The starting design was a 69-residue minibinder with two helices, and it had no confident pose on its target, a cytosine methyltransferase from Bacteroidota. All structures and outcomes described here are predictions from a structural model and have not been verified by measurement.

Target sequence: MQITHNRKELIYFRKKLRNKSTLAEVKLWKHISNRKLDGRKFRRQHSVGFFILDFYCPAKKLGIELDGKHHYRREGIRKDLRKELFLKKHSIRVLRFENKWVFHDLEYVLKTIAATFHD

Starting binder sequence: QQRLEAELAMYQFYLAVNKKNLADMLQEQKEDGGKDPELKKEIKEYRQYIAAAKALIEEVREEMRRAAQ

Structure prediction before any mutation:
């Protein structure tokens, strides 16, 4: 897959890369790294084209994104469409969690992730 | 100039991430004896991402050189 970019893709890509690992990402990684969740291997900052997923399980083609920008879900739909089409083309499912759930209900987050292992 | 420097830093970060992940994948491939076709496919993809990132970095560096003239 050849990486292409234009101004919109570049803005999106830059926004993704500018976000350093958050405390939520660090906390979740402590519980899924080293095959801790049902023996599944996860990788951090996994690239699919020029999109970088916060975490990725290769065996299940499962991406995980932690998103603290819940305010933009309504107005940003068009800029996310290319990402969704690209992920579907690669048969990658993505689970998205707000950062606060990692802190306030980590067991829910882990259980939701693990539930996809049975699909 | 500031735009170009930000763009360069972004591609350099992308390159670094892909290189680290490729190194981990190659180590995993060694430990598995090279028997995982999905891992082999992912390694190929990451080599392409790295090549694309290097090309993007060179394009930005060339543009920066032209802007400095």
């Amino acid at each position: 897959m050849q990486i292409t970019h234009n101004r919109k893709e570049l803005i999106y890509f830059r926004k993704k890369l500018r976000n350093k690992s958050t405390l939520a990402e660090v906390k979740l990684w402590k519980h899924i790294s080293n095959r801790k969740l049902d023996g599944r291997k996860f990788r951090r900052q996994h690239s699919v084209g020029f999109f970088i997923l916060d975490f990725y399980c290769p065996a299940k083609k499962l991406g995980i994104e932690l998103d603290g920008k819940h305010h933009y879900r309504r107005e940003g739909i068009r800029k996310d469409l290319r990402k969704e089409l690209f992920l579907k083309k690669h048969s990658i499912r993505v689970l998205r969690f707000e950062n606060k759930w990692v802190f306030h209900d980590l067991e829910y987050v882990l259980k939701t992730i693990a539930a996809t292992f049975h699909d | 100039q500031q735009r170009l420097e930000a763009e360069l830093a972004m591609y350099q970060f992308y390159l670094a991430v892909n290189k680290k992940n490729l190194a981990d994948m190659l180590q995993e491939q060694k430990e598995d004896g090279g028997k995982d076709p999905e891992l082999k496919k992912e390694i190929k993809e990451y080599r392409q991402y790295i090549a694309a990132a290097k090309a993007l970095i060179e394009e930005v560096r060339e543009e920066m050189r032209r802007a400095a003239q």

## Trial 1

With no reliable pose, binder D24 and E59 had no assignable contacts. D24→E with E59→Q outperformed the starting design in silico and became the running best. Neither new residue touched the target consistently, so contacts did not explain the gain.

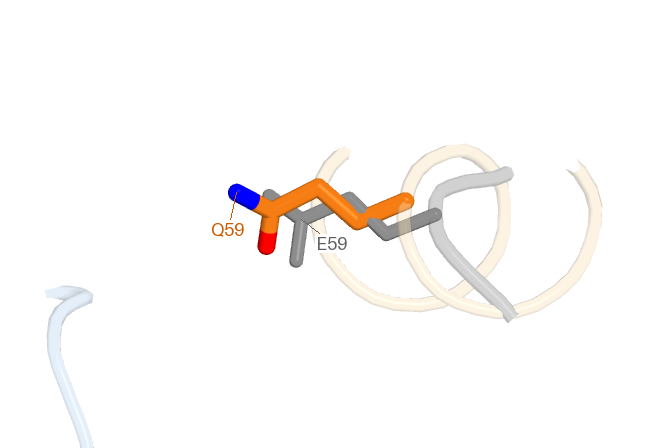
E59→Q, with no target residue near enough to draw; close-ups show old side chains in gray, new ones in orange and target residues in blue. In every panel, a dashed line is a polar contact in that particular model; the discussion ignores those that don't recur across predictions.

## Trial 2

A6→E and K20→R altered helix 1, where A6 grazed target L17 and K20 had no stable partner. The pair was predicted to be beneficial and was kept. E6 formed a salt bridge with target R14, while R20 hydrogen-bonded to target Q45 despite the like charge of target R44 nearby. Either polar contact may have helped anchor the helix.

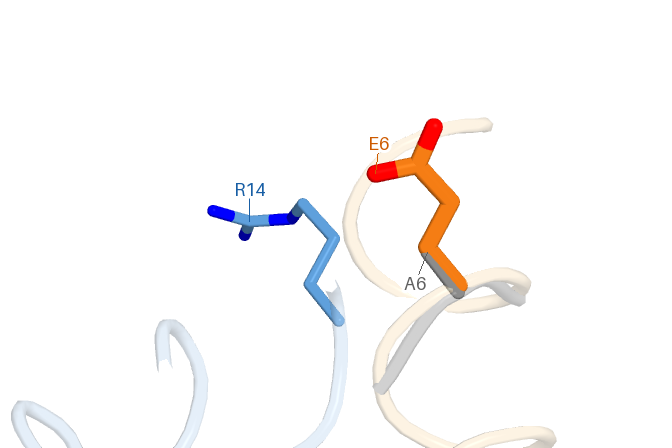
A6→E with target R14.

## Trial 3

A9→S, R20→I and V60→T replaced the Q45 hydrogen-bond partner and two residues lightly touching the target, A9 at L17 and V60 at R7. This variant underperformed the running best in silico by a wide margin. None of the new residues held a contact; isoleucine's inability to replace the hydrogen bond was one possible cause.

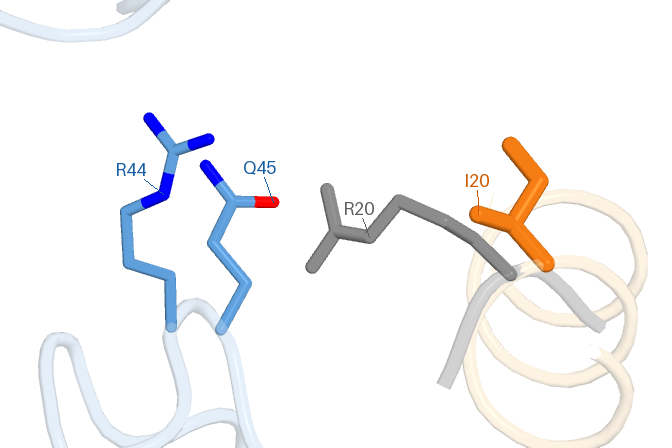
R20→I with target R44 and Q45.

## Trial 4

Q1→N, E7→F and A9→R came next. Q1 had no lasting contact, E7 paired with target R7 and lay against target L10, and A9 brushed target L17. Predicted to be beneficial, all three were carried forward. F7 packed on target H5 and L10, and binder Y11 gained packing and a hydrogen bond with H5. N1 and R9 added nothing evident, suggesting that aromatic packing outweighed the lost salt bridge.

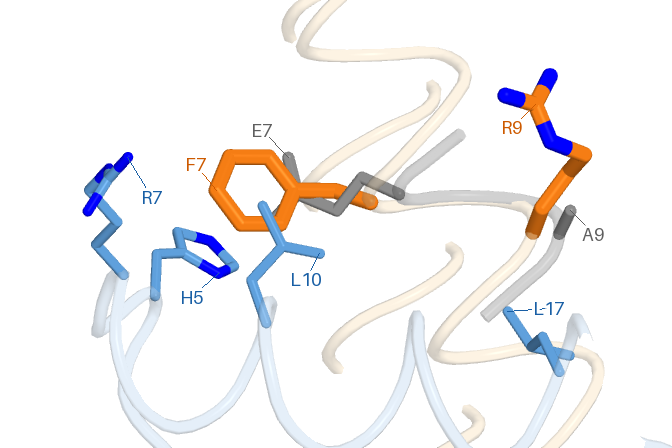
E7→F and A9→R with target H5, R7, L10 and L17.

## Trial 5

M25→Y changed a helix 1 residue resting on target R43. It underperformed in silico and was dropped. Tyrosine kept that contact and added packing and a hydrogen bond with target H46, but binder V17 left target Q45, and binder R20 and N21 lost hydrogen bonds to the target R44 backbone. The bulky ring may have displaced the helix.

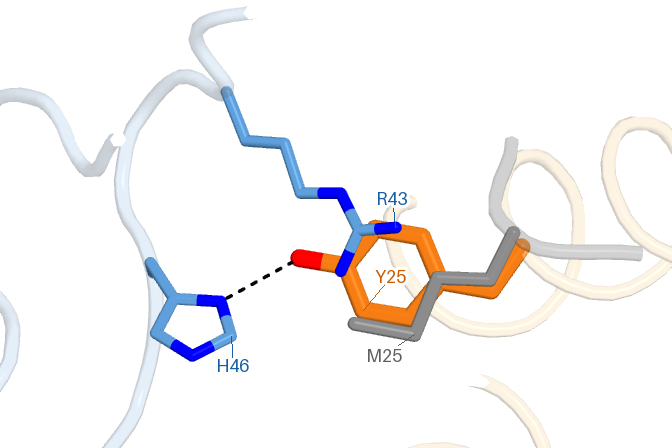
M25→Y with target R43 and H46.

## Trial 6

Y46→H and A53→F lay in helix 2. Y46 packed and hydrogen-bonded at target H46 and S47, whereas A53 had no regular partner. The variant outperformed the running best in silico and replaced it. Binder H46 hydrogen-bonded to the backbone and side chain of target S47, and F53 packed on target F50. Helix 1 contacts also shifted, with Y14 moving its backbone hydrogen bond from target G49 to F50. Better coverage of F50 plausibly contributed, although neither substitution was tested alone.

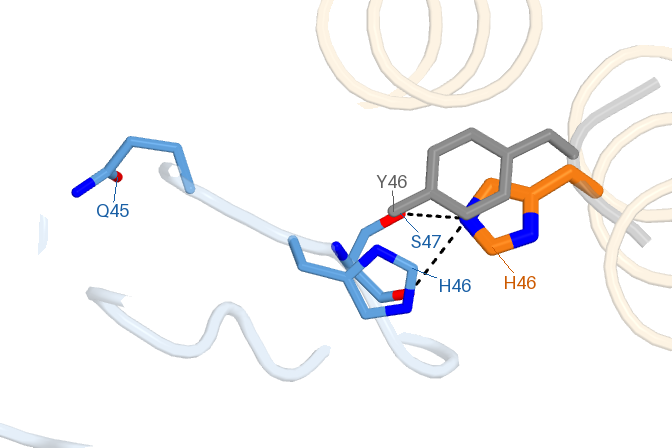
Y46→H with target Q45, H46 and S47.

## Trial 7

Y11→F and Y14→E removed two tyrosine hydroxyls. Y11 packed and hydrogen-bonded with target H5; Y14 covered target F50 and I52 and bonded to the F50 backbone. The pair was predicted to be strongly deleterious. F11 lost its hold on the target, E14 retained only I52, and several neighboring contacts disappeared. Losing the H5 bond and placing a charge on a hydrophobic patch could both have been costly.

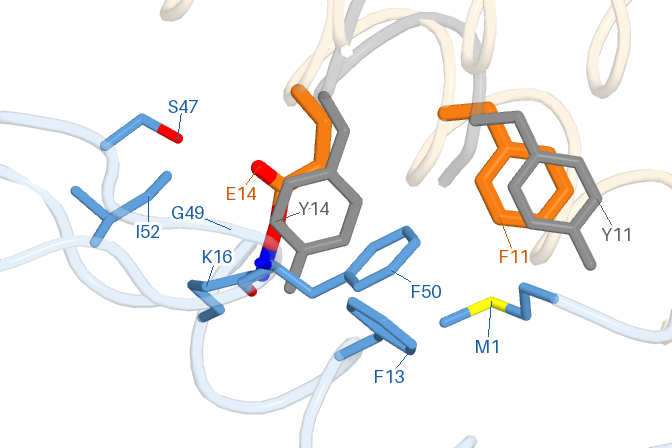
Y11→F and Y14→E with target residues including F13, F50 and I52.

## Trial 8

F13→H changed the binder ring lying against target F13 and I52. The substitution was predicted to be neutral and was not adopted. Histidine still met target F13, suggesting that the I52 contact was dispensable at this position.

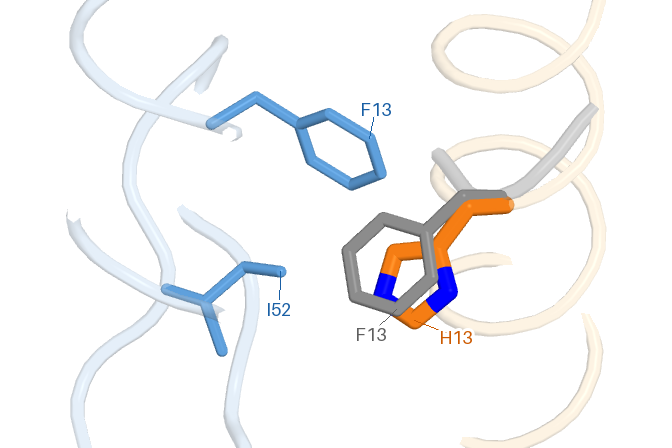
Binder F13→H with target F13 and I52.

## Trial 9

E28→L was combined with Q59→R. E28 formed salt bridges with target K41 and R43, and Q59 hydrogen-bonded to the target Q2 backbone. In silico, the variant greatly underperformed the running best. L28 only skimmed the basic pair, R59 packed on target I3, and binder K41 approached the like-charged target K61. Lost charge pairing was a likely contributor.

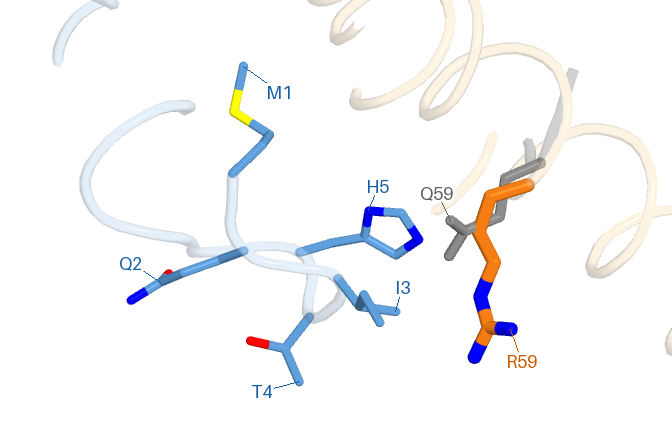
Q59→R with target M1, Q2, I3, T4 and H5.

## Trial 10

V17→L lengthened a helix 1 side chain that touched target I52. This single substitution was predicted to be beneficial and joined the running best. Leucine reached target Q45 and S47 as well, while binder F13 gained target L17 and binder Y14 gained target F13. The extra carbon probably filled space that valine had left open.

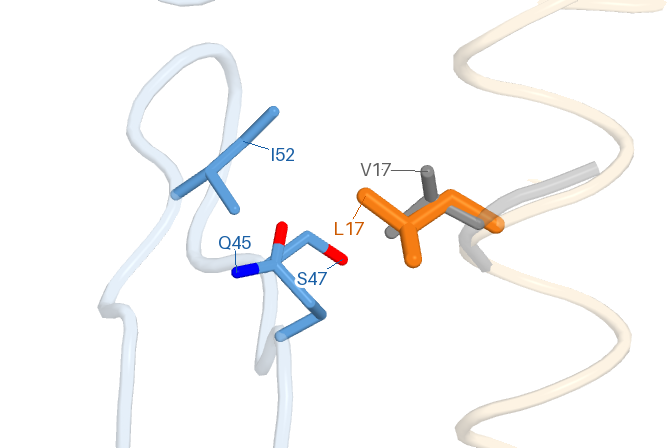
V17→L with target Q45, S47 and I52.

## Trial 11

Y14→L and F53→W changed two residues packed on target F50; Y14 also bonded to its backbone and touched target F13 and I52. The predicted effect was neutral, so the running best stood. Both replacements packed on F50 alone. Hydrophobic cover there may have sufficed, or one substitution may have offset the other.

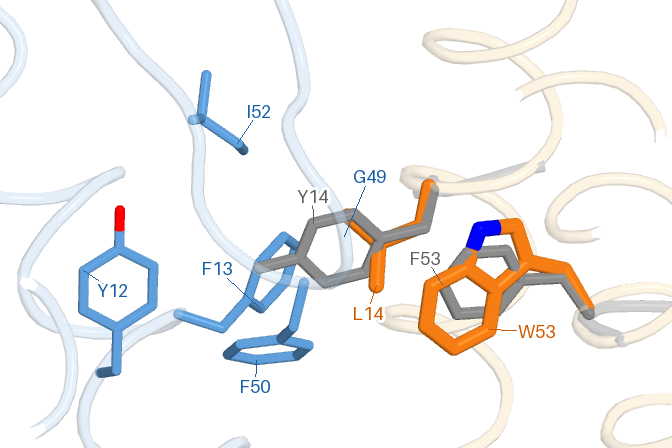
Y14→L and F53→W with target Y12, F13, G49, F50 and I52.

## Trial 12

E24→S and E42→R both involved target R43, which E24 packed against and E42 held in a salt bridge. The variant underperformed severely in silico and could no longer be placed with confidence. Repulsion between binder R42 and target R43 was a plausible cause, alongside the shorter side chain at 24.

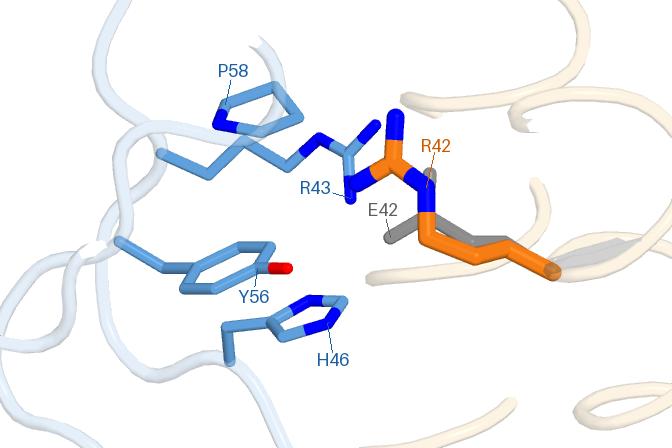
E42→R, laid onto the earlier pose, with target R43, H46, Y56 and P58.

## Trial 13

M25→Y was retried on the current running best, where methionine still lay against target R43. This time it was predicted to be strongly deleterious. Tyrosine again reached target H46, but binder E24 lost target R43, binder E45 lost its hydrogen bond to target H90, and binder K41 neared target K61. The ring again appeared to gain local contacts at its neighbors' expense.

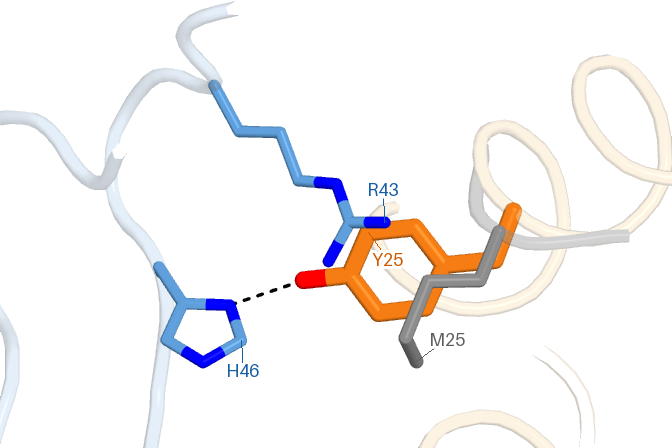
M25→Y with target R43 and H46.

## Trial 14

E6→Q removed the charge from a residue that packed on target L10 and paired with target R14. The change was predicted to be neutral and was not retained. Glutamine preserved the packing and hydrogen-bonded to R14, implying that an uncharged polar partner was enough.

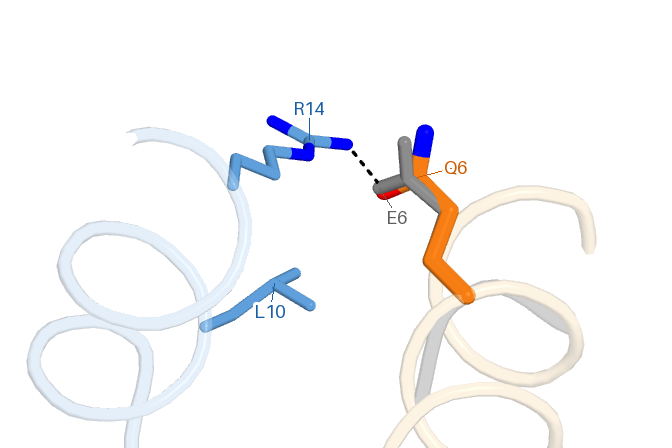
E6→Q with target L10 and R14.

## Trial 15

M25→E, H46→Y and V60→W changed binder residues contacting target R43, the S47 backbone and H5, respectively. Together they fell far short, underperforming the running best in silico. E25 gained a salt bridge with R43, Y46 turned to target R43 and H46, and W60 stayed on H5. Binder positions 46 and 21 both lost their hydrogen bonds to S47, which may have outweighed the gains.

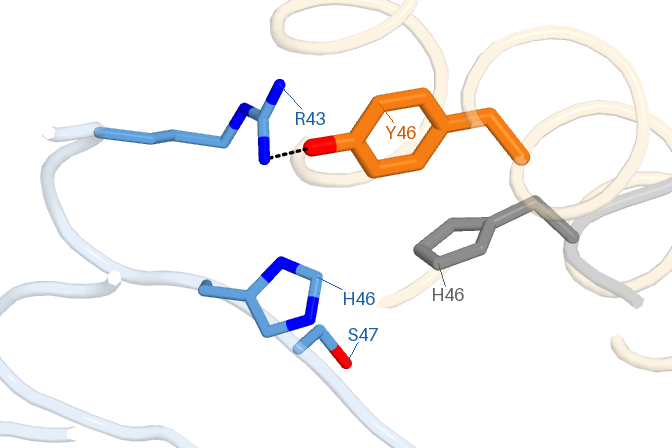
Binder H46→Y with target R43, H46 and S47.

## Trial 16

Y14→W was paired with E24→A. Y14 lay on target F13, F50 and I52 and bonded to the F50 backbone, while E24 rested on target R43. The combination was predicted to be deleterious. W14 spread over target Y12, S47, F50, F51 and I52 without that bond, and A24 lost contact. Binder Y11, F13 and E45 also lost contacts, so crowding by tryptophan or truncation at 24 may have been responsible.

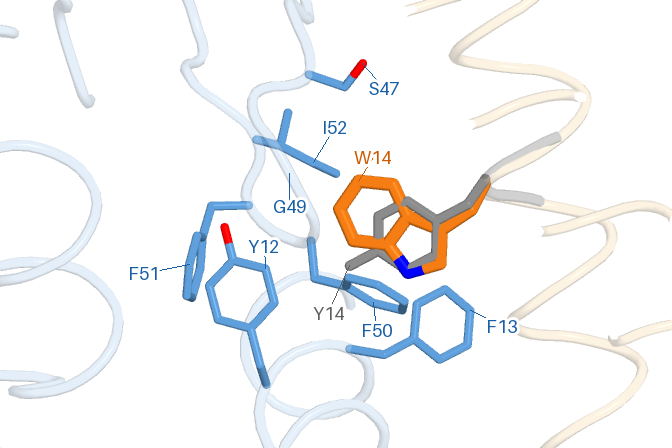
Y14→W with target Y12, F13, S47, G49, F50, F51 and I52.

## Trial 17

M10→H and N18→H introduced histidines into helix 1. M10 packed on target E9, L10 and F13, and N18 hydrogen-bonded to target S47. The variant underperformed markedly in silico. H10 made no lasting contact, while H18 lay against S47 and bonded to the target G49 backbone instead. The loss of methionine's flexible hydrophobic packing probably contributed.

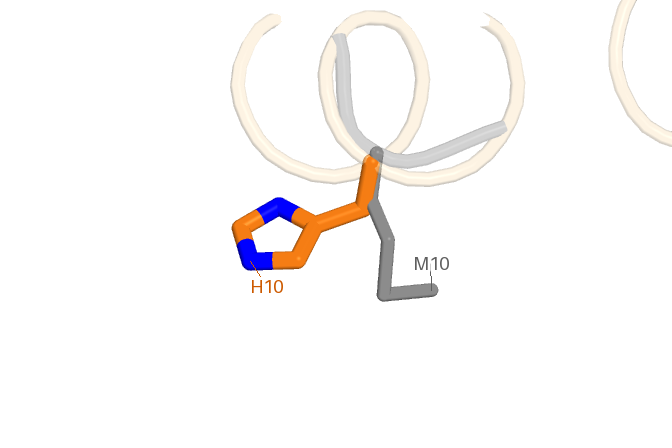
M10→H, with the old binder laid onto the new pose and no target residue near enough to draw.

## What the predictions favor

The best design overall came from trial 10 and carried the substitutions of trials 1, 2, 4, 6 and 10. It far outperformed the start in silico and had a confident predicted interface.

Final binder sequence: NQRLEEFLRMYQFYLALNKRNLAEMLQEQKEDGGKDPELKKEIKEHRQYIAAFKALIEQVREEMRRAAQ

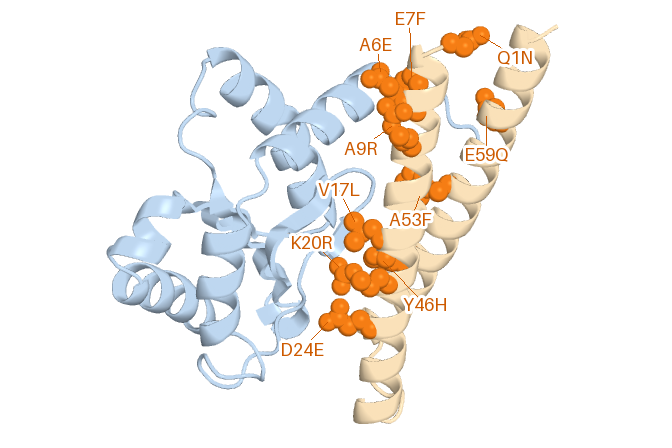
The final complex, with the target in pale blue, the binder in pale orange and side chains differing from the start as orange spheres.

The predictions favored a hydrophobic face, with binder F7, M10, F13, Y14, L17 and F53 covering target L10, F13, F50 and I52. Leucine rather than valine at 17 was the only isolated improvement. Histidine was tolerated at 13, as was leucine at 14 together with tryptophan at 53.

Around this face, they favored hydrogen-bonding side chains: binder Y11 at target H5, binder N18, N21 and H46 at target S47, and glutamate or glutamine at binder position 6 facing target R14. The basic target residues K41 and R43 were best met by binder E24, E28 and E42, with methionine at 25.

The clearest substitution to avoid was tyrosine at 25. Evidence from combined substitutions also argued against positive charge facing target R43, short side chains at 24, isoleucine at 20, histidine at 10, glutamate at 14, and new contacts gained at the cost of the S47 hydrogen bonds.